# Reviewing a minibinder for a Peronosporaceae restriction endonuclease domain-containing protein

The binder covers an exposed strand, a neighbouring hydrophobic patch and several loops on its target, a restriction endonuclease domain-containing protein from Peronosporaceae. All structures and outcomes here are computed from predicted interfaces, not measured.

Target: MVPSDSADHKWNVDDWNAFVRNESQQAMKSTHMEWCDGNILIVEFPSREHSIFCTEFDMSINANDHFRRHLNTYRDAYVETTDRRLEPDASFGPRIAPLPAGIQEYGDWHTLKVEVGCSRRWGDSPGQLDWKANQWTTFPGVRYVLCVAVWPRLARAEYKLYMVQGLNIRLDPQAPIPVVNPTPVVFDSRALLGLEPLDVLPPGFADTFTIDLYEVLTEARERGMY

Starting binder, 79 residues: ESVRKVSSDNIKTKKKVSDDEIRYDIEIKLSNGAIITIKLIYDLEGRLISLEAENDSDEYPAVNIILSPDIDVEVYEYE

Co-folded model of the target and the binder:
Amino acid sequence: MVPSDSADHKWNVDDWNAFVRNESQQAMKSTHMEWCDGNILIVEFPSREHSIFCTEFDMSINANDHFRRHLNTYRDAYVETTDRRLEPDASFGPRIAPLPAGIQEYGDWHTLKVEVGCSRRWGDSPGQLDWKANQWTTFPGVRYVLCVAVWPRLARAEYKLYMVQGLNIRLDPQAPIPVVNPTPVVFDSRALLGLEPLDVLPPGFADTFTIDLYEVLTEARERGMY
Amino acid sequence: ESVRKVSSDNIKTKKKVSDDEIRYDIEIKLSNGAIITIKLIYDLEGRLISLEAENDSDEYPAVNIILSPDIDVEVYEYE
Repeated sequence: MVPSDSADHKWNVDDWNAFVRNESQQAMKSTHMEWCDGNILIVEFPSREHSIFCTEFDMSINANDHFRRHLNTYRDAYVETTDRRLEPDASFGPRIAPLPAGIQEYGDWHTLKVEVGCSRRWGDSPGQLDWKANQWTTFPGVRYVLCVAVWPRLARAEYKLYMVQGLNIRLDPQAPIPVVNPTPVVFDSRALLGLEPLDVLPPGFADTFTIDLYEVLTEARERGMY
Repeated sequence: ESVRKVSSDNIKTKKKVSDDEIRYDIEIKLSNGAIITIKLIYDLEGRLISLEAENDSDEYPAVNIILSPDIDVEVYEYE
């Protein structure tokens, strides 16, 4: 039965929860579908390029011993609120800092979200990269959203690094930056770790953390044999 | 700016009602000739129980698909 509240053509949260909890629905996990504002969005089709890039990103960021030891990798683990359930392409969160208000477990605390678009492009239309980045502002504890648009055969890429100003605060618009040699993306380490600006960092963890997206892109391209 | 809504002429929906399920097969033809298929299964009470989407091409599409419960499908292509 289609929900008949004030938006006649919309899925309510109960419909969506029933759908995602049904064991017979295991086939849909690989389509990157999301529920938002009563509609189902199919925004990124399964592709080898998308999978290889996401995998190489996870491997590259964790090649740093300090990152690997002090942040958890949750990959595409979904998170939800009362009106949406979203899956990132990659996600990472602290292990040690005290849990912020509104978050019950470290597994629900992701300070960095990554969105990779092979089918998606820049823009605020539902399902596009900038739109998705703004959806992450509705989740407590998110500090960064890294968006990467890649082109067929991983031939080129562009990125945006959004700093989240606060819960439910819309992101400041940014222009995409081409991924060229080199393309260092720089994070404030305390933000990644969920620490306050003057808190002591773990031993050996530098004030900034950097990942070179050109290295990620070219390694992913080589692994995909492109 | 490089967004195009796919015409309804290129979206074909086939509905089949059985004893215990309502099935939709949606075929979307993109400007580059690629075909996307979406298969939806509802129970007779109108609850969605299965959704599957596929691209038939080696080239991945730059698209966005928005589905509503009454199978109002909006498809946007990006350059």

Binder Ile65 and Leu67 pair through their backbones with target Ile42 and Ile40, while binder Val63 bonds to target Ser119. Each trial is compared with the template, the best design so far. Substitutions always refer to the binder.

## Leu51Glu and Asp70Ala

Leu51Glu with Asp70Ala comes out far behind in the prediction, with no reliable binding arrangement. Strand residue Leu51 normally rests on target Met33 and Ile40, whereas loop residue Asp70 has no consistent contact. Putting a charge against those nonpolar side chains is the likelier cause.

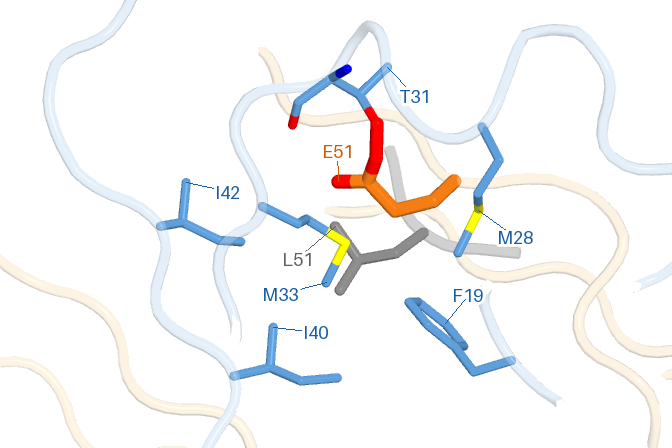
Leu51Glu near target Met33 and Ile40, with the old side chain gray, the new one orange and target residues blue. In every panel, a dashed line is a polar contact in that particular model; the text counts only contacts that most of the models share.

## Leu51His and Ile66Leu

With Leu51His and Ile66Leu, the design falls far behind and its placement becomes uncertain. Histidine brings a polar ring to leucine's hydrophobic site. Strand residue Ile66 lies against target Asn39 and Leu41, so that change could also contribute.

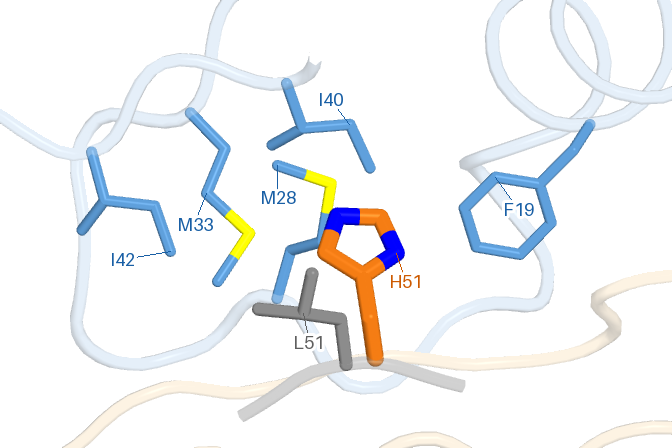
Leu51His with target Phe19, Met33, Ile40 and Ile42.

## Leu51Trp and Pro61His

Leu51Trp plus Pro61His finishes far behind, without a dependable docking position. Loop residue Pro61 only grazes target Phe45 and Ser119 in the template. Tryptophan is hydrophobic but may be too bulky for leucine's place.

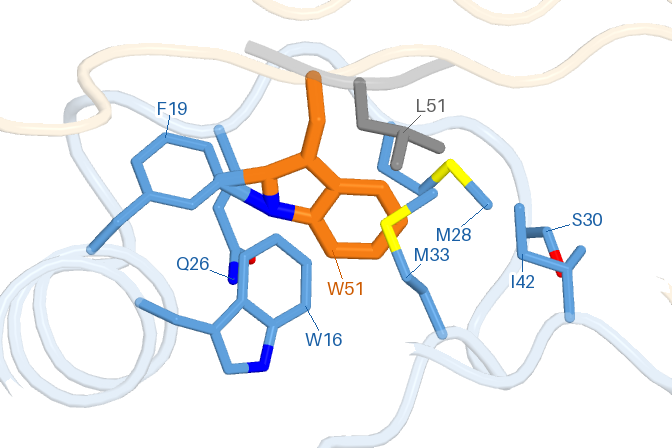
Leu51Trp with target Phe19, Met28, Met33 and Ile42.

## Leu48Ser, Leu67Glu and Ser68Thr

The prediction puts Leu48Ser, Leu67Glu and Ser68Thr far behind and settles on no clear complex. Serine shortens a loop side chain that covers target Trp11 and Phe19, and glutamate adds charge where the binder pairs with target Ile40. Either could matter more than changing the lightly engaged Ser68.

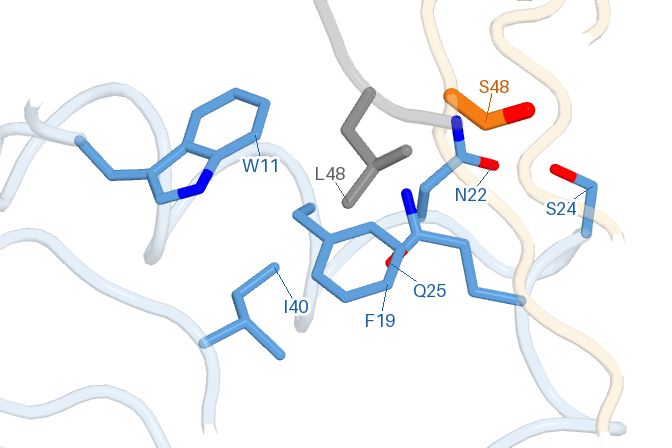
Leu48Ser, overlaid on the earlier design's pose, near target Trp11, Phe19 and Ile40.

## Gly46Ala and Ile49Lys

Gly46Ala and Ile49Lys come out about level with the template, which stays. Loop position 46 has no lasting contact either way, and lysine brushes target Phe19 much as isoleucine does. Although binder Ala53 and Ile65 lose packing on target Phe45, position 49 seems peripheral enough to accept a charge.

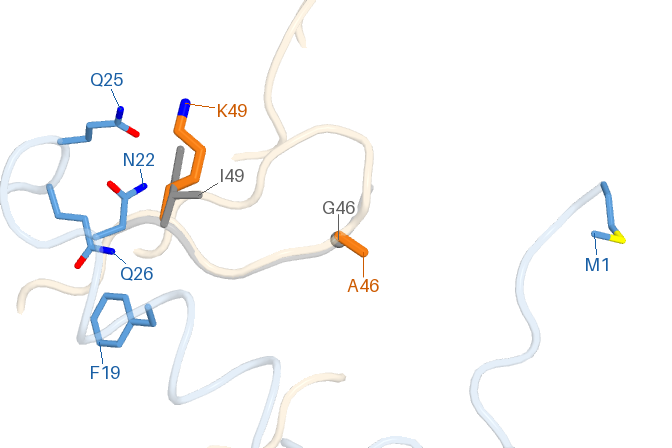
Ile49Lys and Gly46Ala with target Met1, Phe19 and Gln25.

## Ser50Glu, Val63Ile and Tyr78Gln

Ser50Glu, Val63Ile and Tyr78Gln make little difference to the prediction and are not kept. Ile63, branched like valine, preserves the packing on target Phe45 and the backbone bond to Ser119. Position 78 moves from target Gln128 to Arg121, while Glu50 only skims the surface.

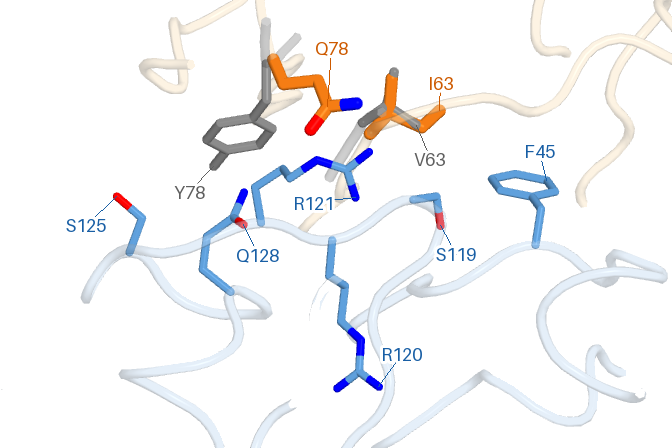
Val63Ile and Tyr78Gln with target Phe45, Ser119, Arg121 and Gln128.

## Leu51Trp and Val63Leu

Pairing Leu51Trp with Val63Leu leaves the design far behind, its position unresolved. Leucine might disturb the fit at target Phe45 and Ser119. However, Trp51 now gives the same result with different partners, strengthening the inference that it fits poorly.

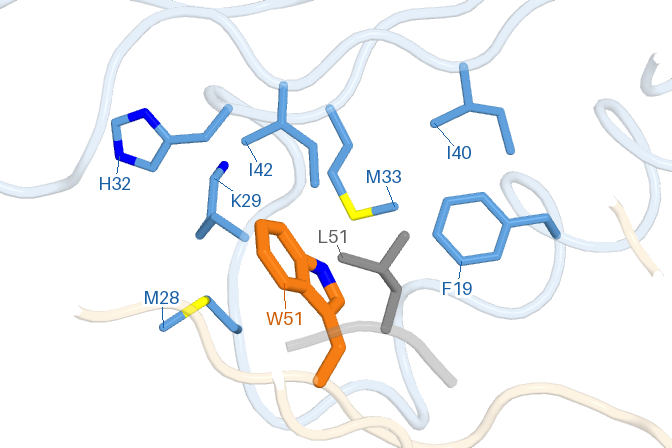
Leu51Trp with target Phe19, Met33, Ile40 and Ile42.

## Leu67Ala and Tyr78Trp

Leu67Ala with Tyr78Trp comes out behind, and the model cannot place it reliably. Alanine can still make backbone bonds, but offers less bulk and less strand preference opposite target Ile40. Tryptophan enlarges the ring beside target Gln128. Their effects cannot be separated.

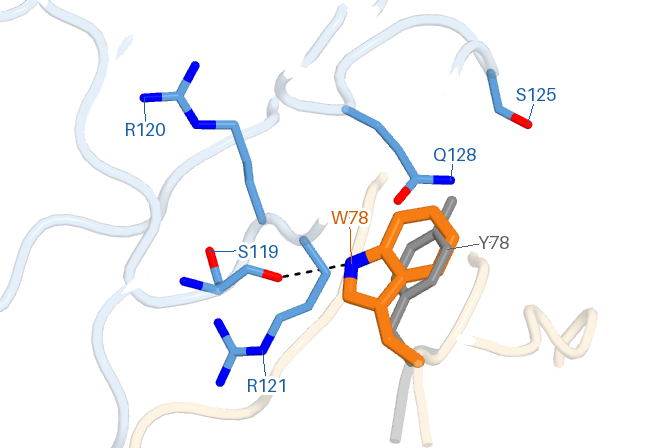
Tyr78Trp near target Arg120, Arg121 and Gln128.

## Lys16Phe, Ile49Leu and Asn64Thr

Lys16Phe, Ile49Leu and Asn64Thr come out ahead in the prediction, and all enter the template. Strand residue Thr64 retains asparagine's hydrogen bond to the target Pro126 backbone and adds packing on Pro126 and Gly127. Phe16 makes no regular contact, and Leu49 touches only lightly.

Binder Ser50 and Tyr78 gain bonds to the backbones of target Gln25 and Pro126, respectively, though some packing on target Leu41 and Ile42 disappears. A closer fit to the target's Pro126 loop may explain the gain, but no substitution is isolated.

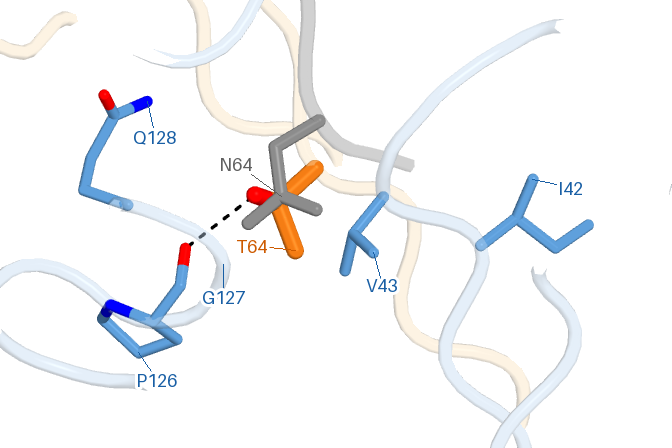
Asn64Thr beside target Pro126, Gly127 and Gln128.

## Leu48Pro, Ala53Pro and Asp70Asn

The combination of Leu48Pro, Ala53Pro and Asp70Asn falls behind the new template. Pro48 keeps target Phe19 but loses Trp11, Asn70 gives up a faint touch on target His9, and binder Tyr78 loses its bond to target Pro126. Pro53 packs against target Met33 and Ile42, but lacks a backbone NH and may distort its strand.

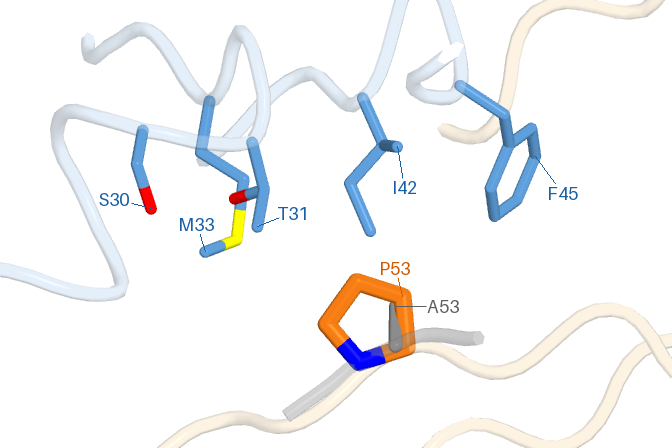
Ala53Pro with target Met33, Ile42 and Phe45.

## Lys15Arg and Tyr60Pro

Lys15Arg and Tyr60Pro move the design ahead, and both carry forward. Arg15 just reaches target Met1 and Val2. Tyr60 lies across target Ser47, Glu49, Cys118 and Ser119 and hydrogen-bonds to Glu49, whereas proline keeps only Ser47. Binder Ser50 also loses its bond to target Gln25. These contacts do not explain the gain; proline may stiffen the binder's loop in a useful shape.

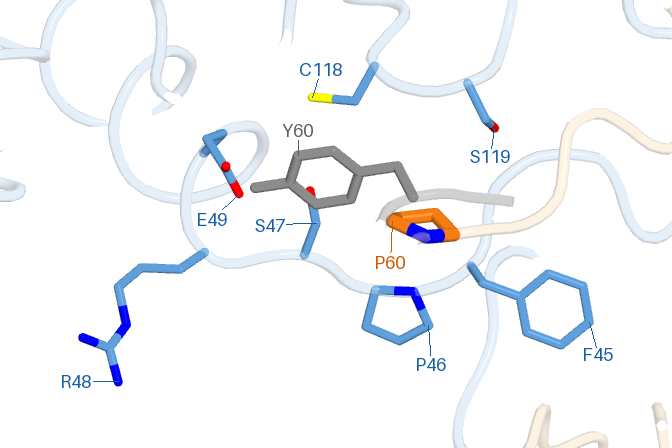
Tyr60Pro near target Ser47, Glu49, Cys118 and Ser119.

## Thr64His and Leu67Ile

Thr64His together with Leu67Ile comes out ahead and becomes the template. In the preceding model, Thr64 only brushes the target's Pro126 loop. Histidine bonds to the Pro126 backbone and lies against Gly127 and Gln128, plausibly through its longer reach.

Ile67 loses leucine's packing on target Trp16 but keeps the backbone bond to Ile40, and its branched shape suits a strand. Binder Pro60 gains target Glu49, while binder Tyr78 loses packing on Gln128. Either substitution could supply the benefit.

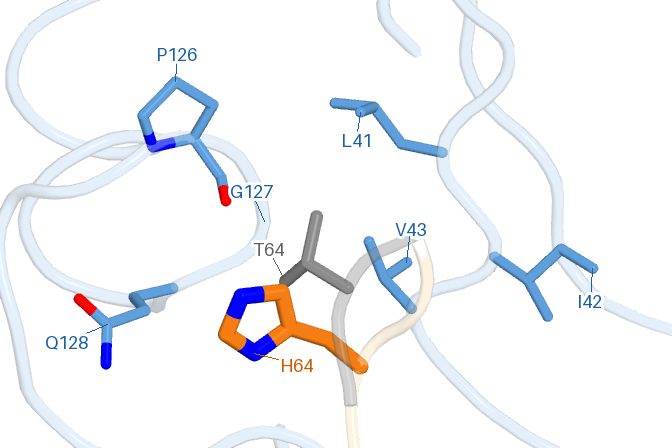
Thr64His with target Pro126, Gly127 and Gln128.

## Lys14Arg, Tyr24His and Leu48Pro

Lys14Arg, Tyr24His and Leu48Pro land far behind in the prediction. Position 14 stays clear of the target, His24 loses tyrosine's contact with target Pro3, and binder His64 slips off target Gly127 and Gln128. Pro48 adds target Trp11 and Ile40 to its Phe19 contact, so any harm from it may lie in loop geometry.

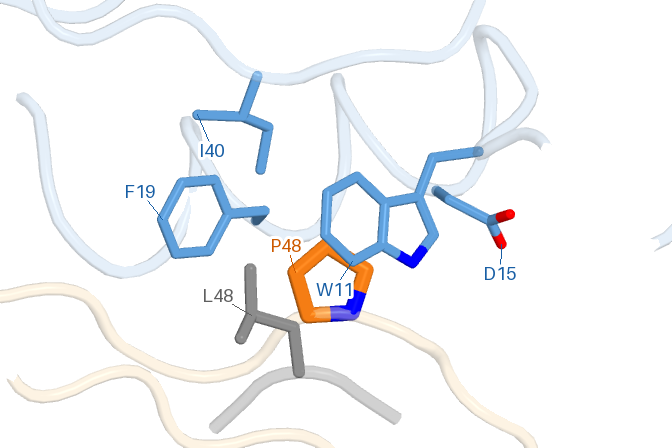
Leu48Pro with target Trp11, Phe19 and Ile40.

## Pro61Tyr and Ile65Leu

With Pro61Tyr and Ile65Leu, the design ends up far behind. Leu65 preserves strand pairing and adds packing on target Ile42. Tyr61 keeps the backbone bond to target Ser119 but loses Phe45, while binder Glu59 leaves target Pro152 and binder Pro60 leaves target Ser47 and Glu49. This suggests that replacing the rigid proline rearranges the loop, although Leu65 may contribute.

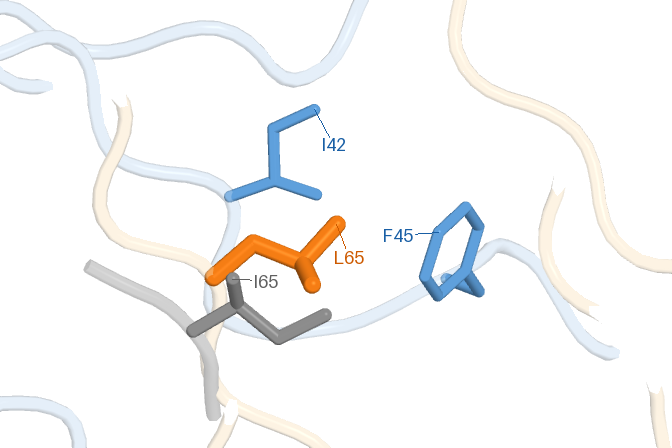
Ile65Leu beside target Ile42 and Phe45.

## Leu40Phe and Leu48Pro

Leu40Phe alongside Leu48Pro comes out far behind. Strand residue Phe40 newly reaches target Trp11, binder Tyr42 hydrogen-bonds to it, and Pro48 touches target Asp15 as well as Phe19. The added contacts do not account for the decline. Every variant containing Pro48 falls behind, which casts suspicion on it, though it is never tested alone.

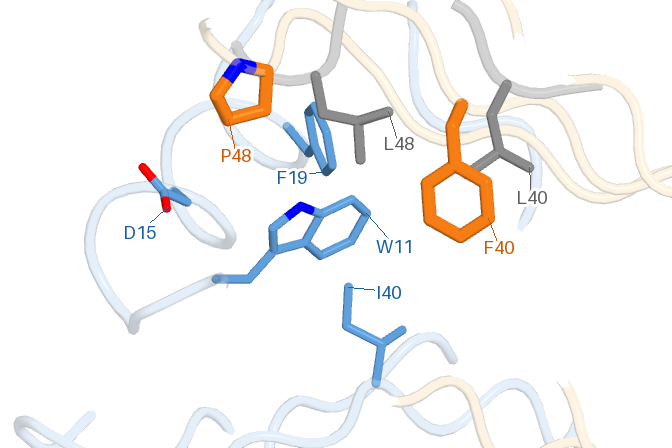
Leu48Pro and Leu40Phe with target Trp11, Asp15, Phe19 and Ile40.

## The resulting design

The best design is the template made by Thr64His and Leu67Ile, which also carries Lys15Arg, Lys16Phe, Ile49Leu and Tyr60Pro. It comes out far ahead of the start, with a confidently predicted interface.

Final binder: ESVRKVSSDNIKTKRFVSDDEIRYDIEIKLSNGAIITIKLIYDLEGRLLSLEAENDSDEPPAVHIIISPDIDVEVYEYE

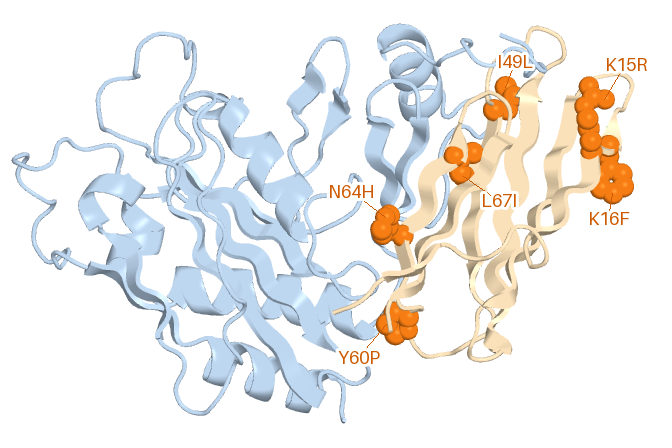
The whole final complex, with the target pale blue, the binder pale orange and side chains that differ from the start as orange spheres.

## What this target wants

The predictions favor a binder strand paired with target Ile40 and Ile42, using isoleucine at 65 and isoleucine or leucine at 67. Valine or isoleucine at 63 covers target Phe45 and bonds through its backbone to Ser119. On the hydrophobic patch, they favor Leu51 against target Phe19, Met33 and Ile40, with Leu48 also on Phe19 and Tyr24 on target Pro3.

Toward the target's loops, they favor prolines at binder positions 60 and 61, and a hydrogen-bond donor at 64 that also packs, with histidine in the best design. Positions 49, 50 and 78 appear more permissive.

The changes to avoid are charged, polar or bulky replacements at 51, serine or proline at 48, glutamate or alanine at 67, and probably proline at 53 or aromatic rings at 61. Each preference is inferred from combined substitutions, and extra contacts alone do not ensure better predicted binding.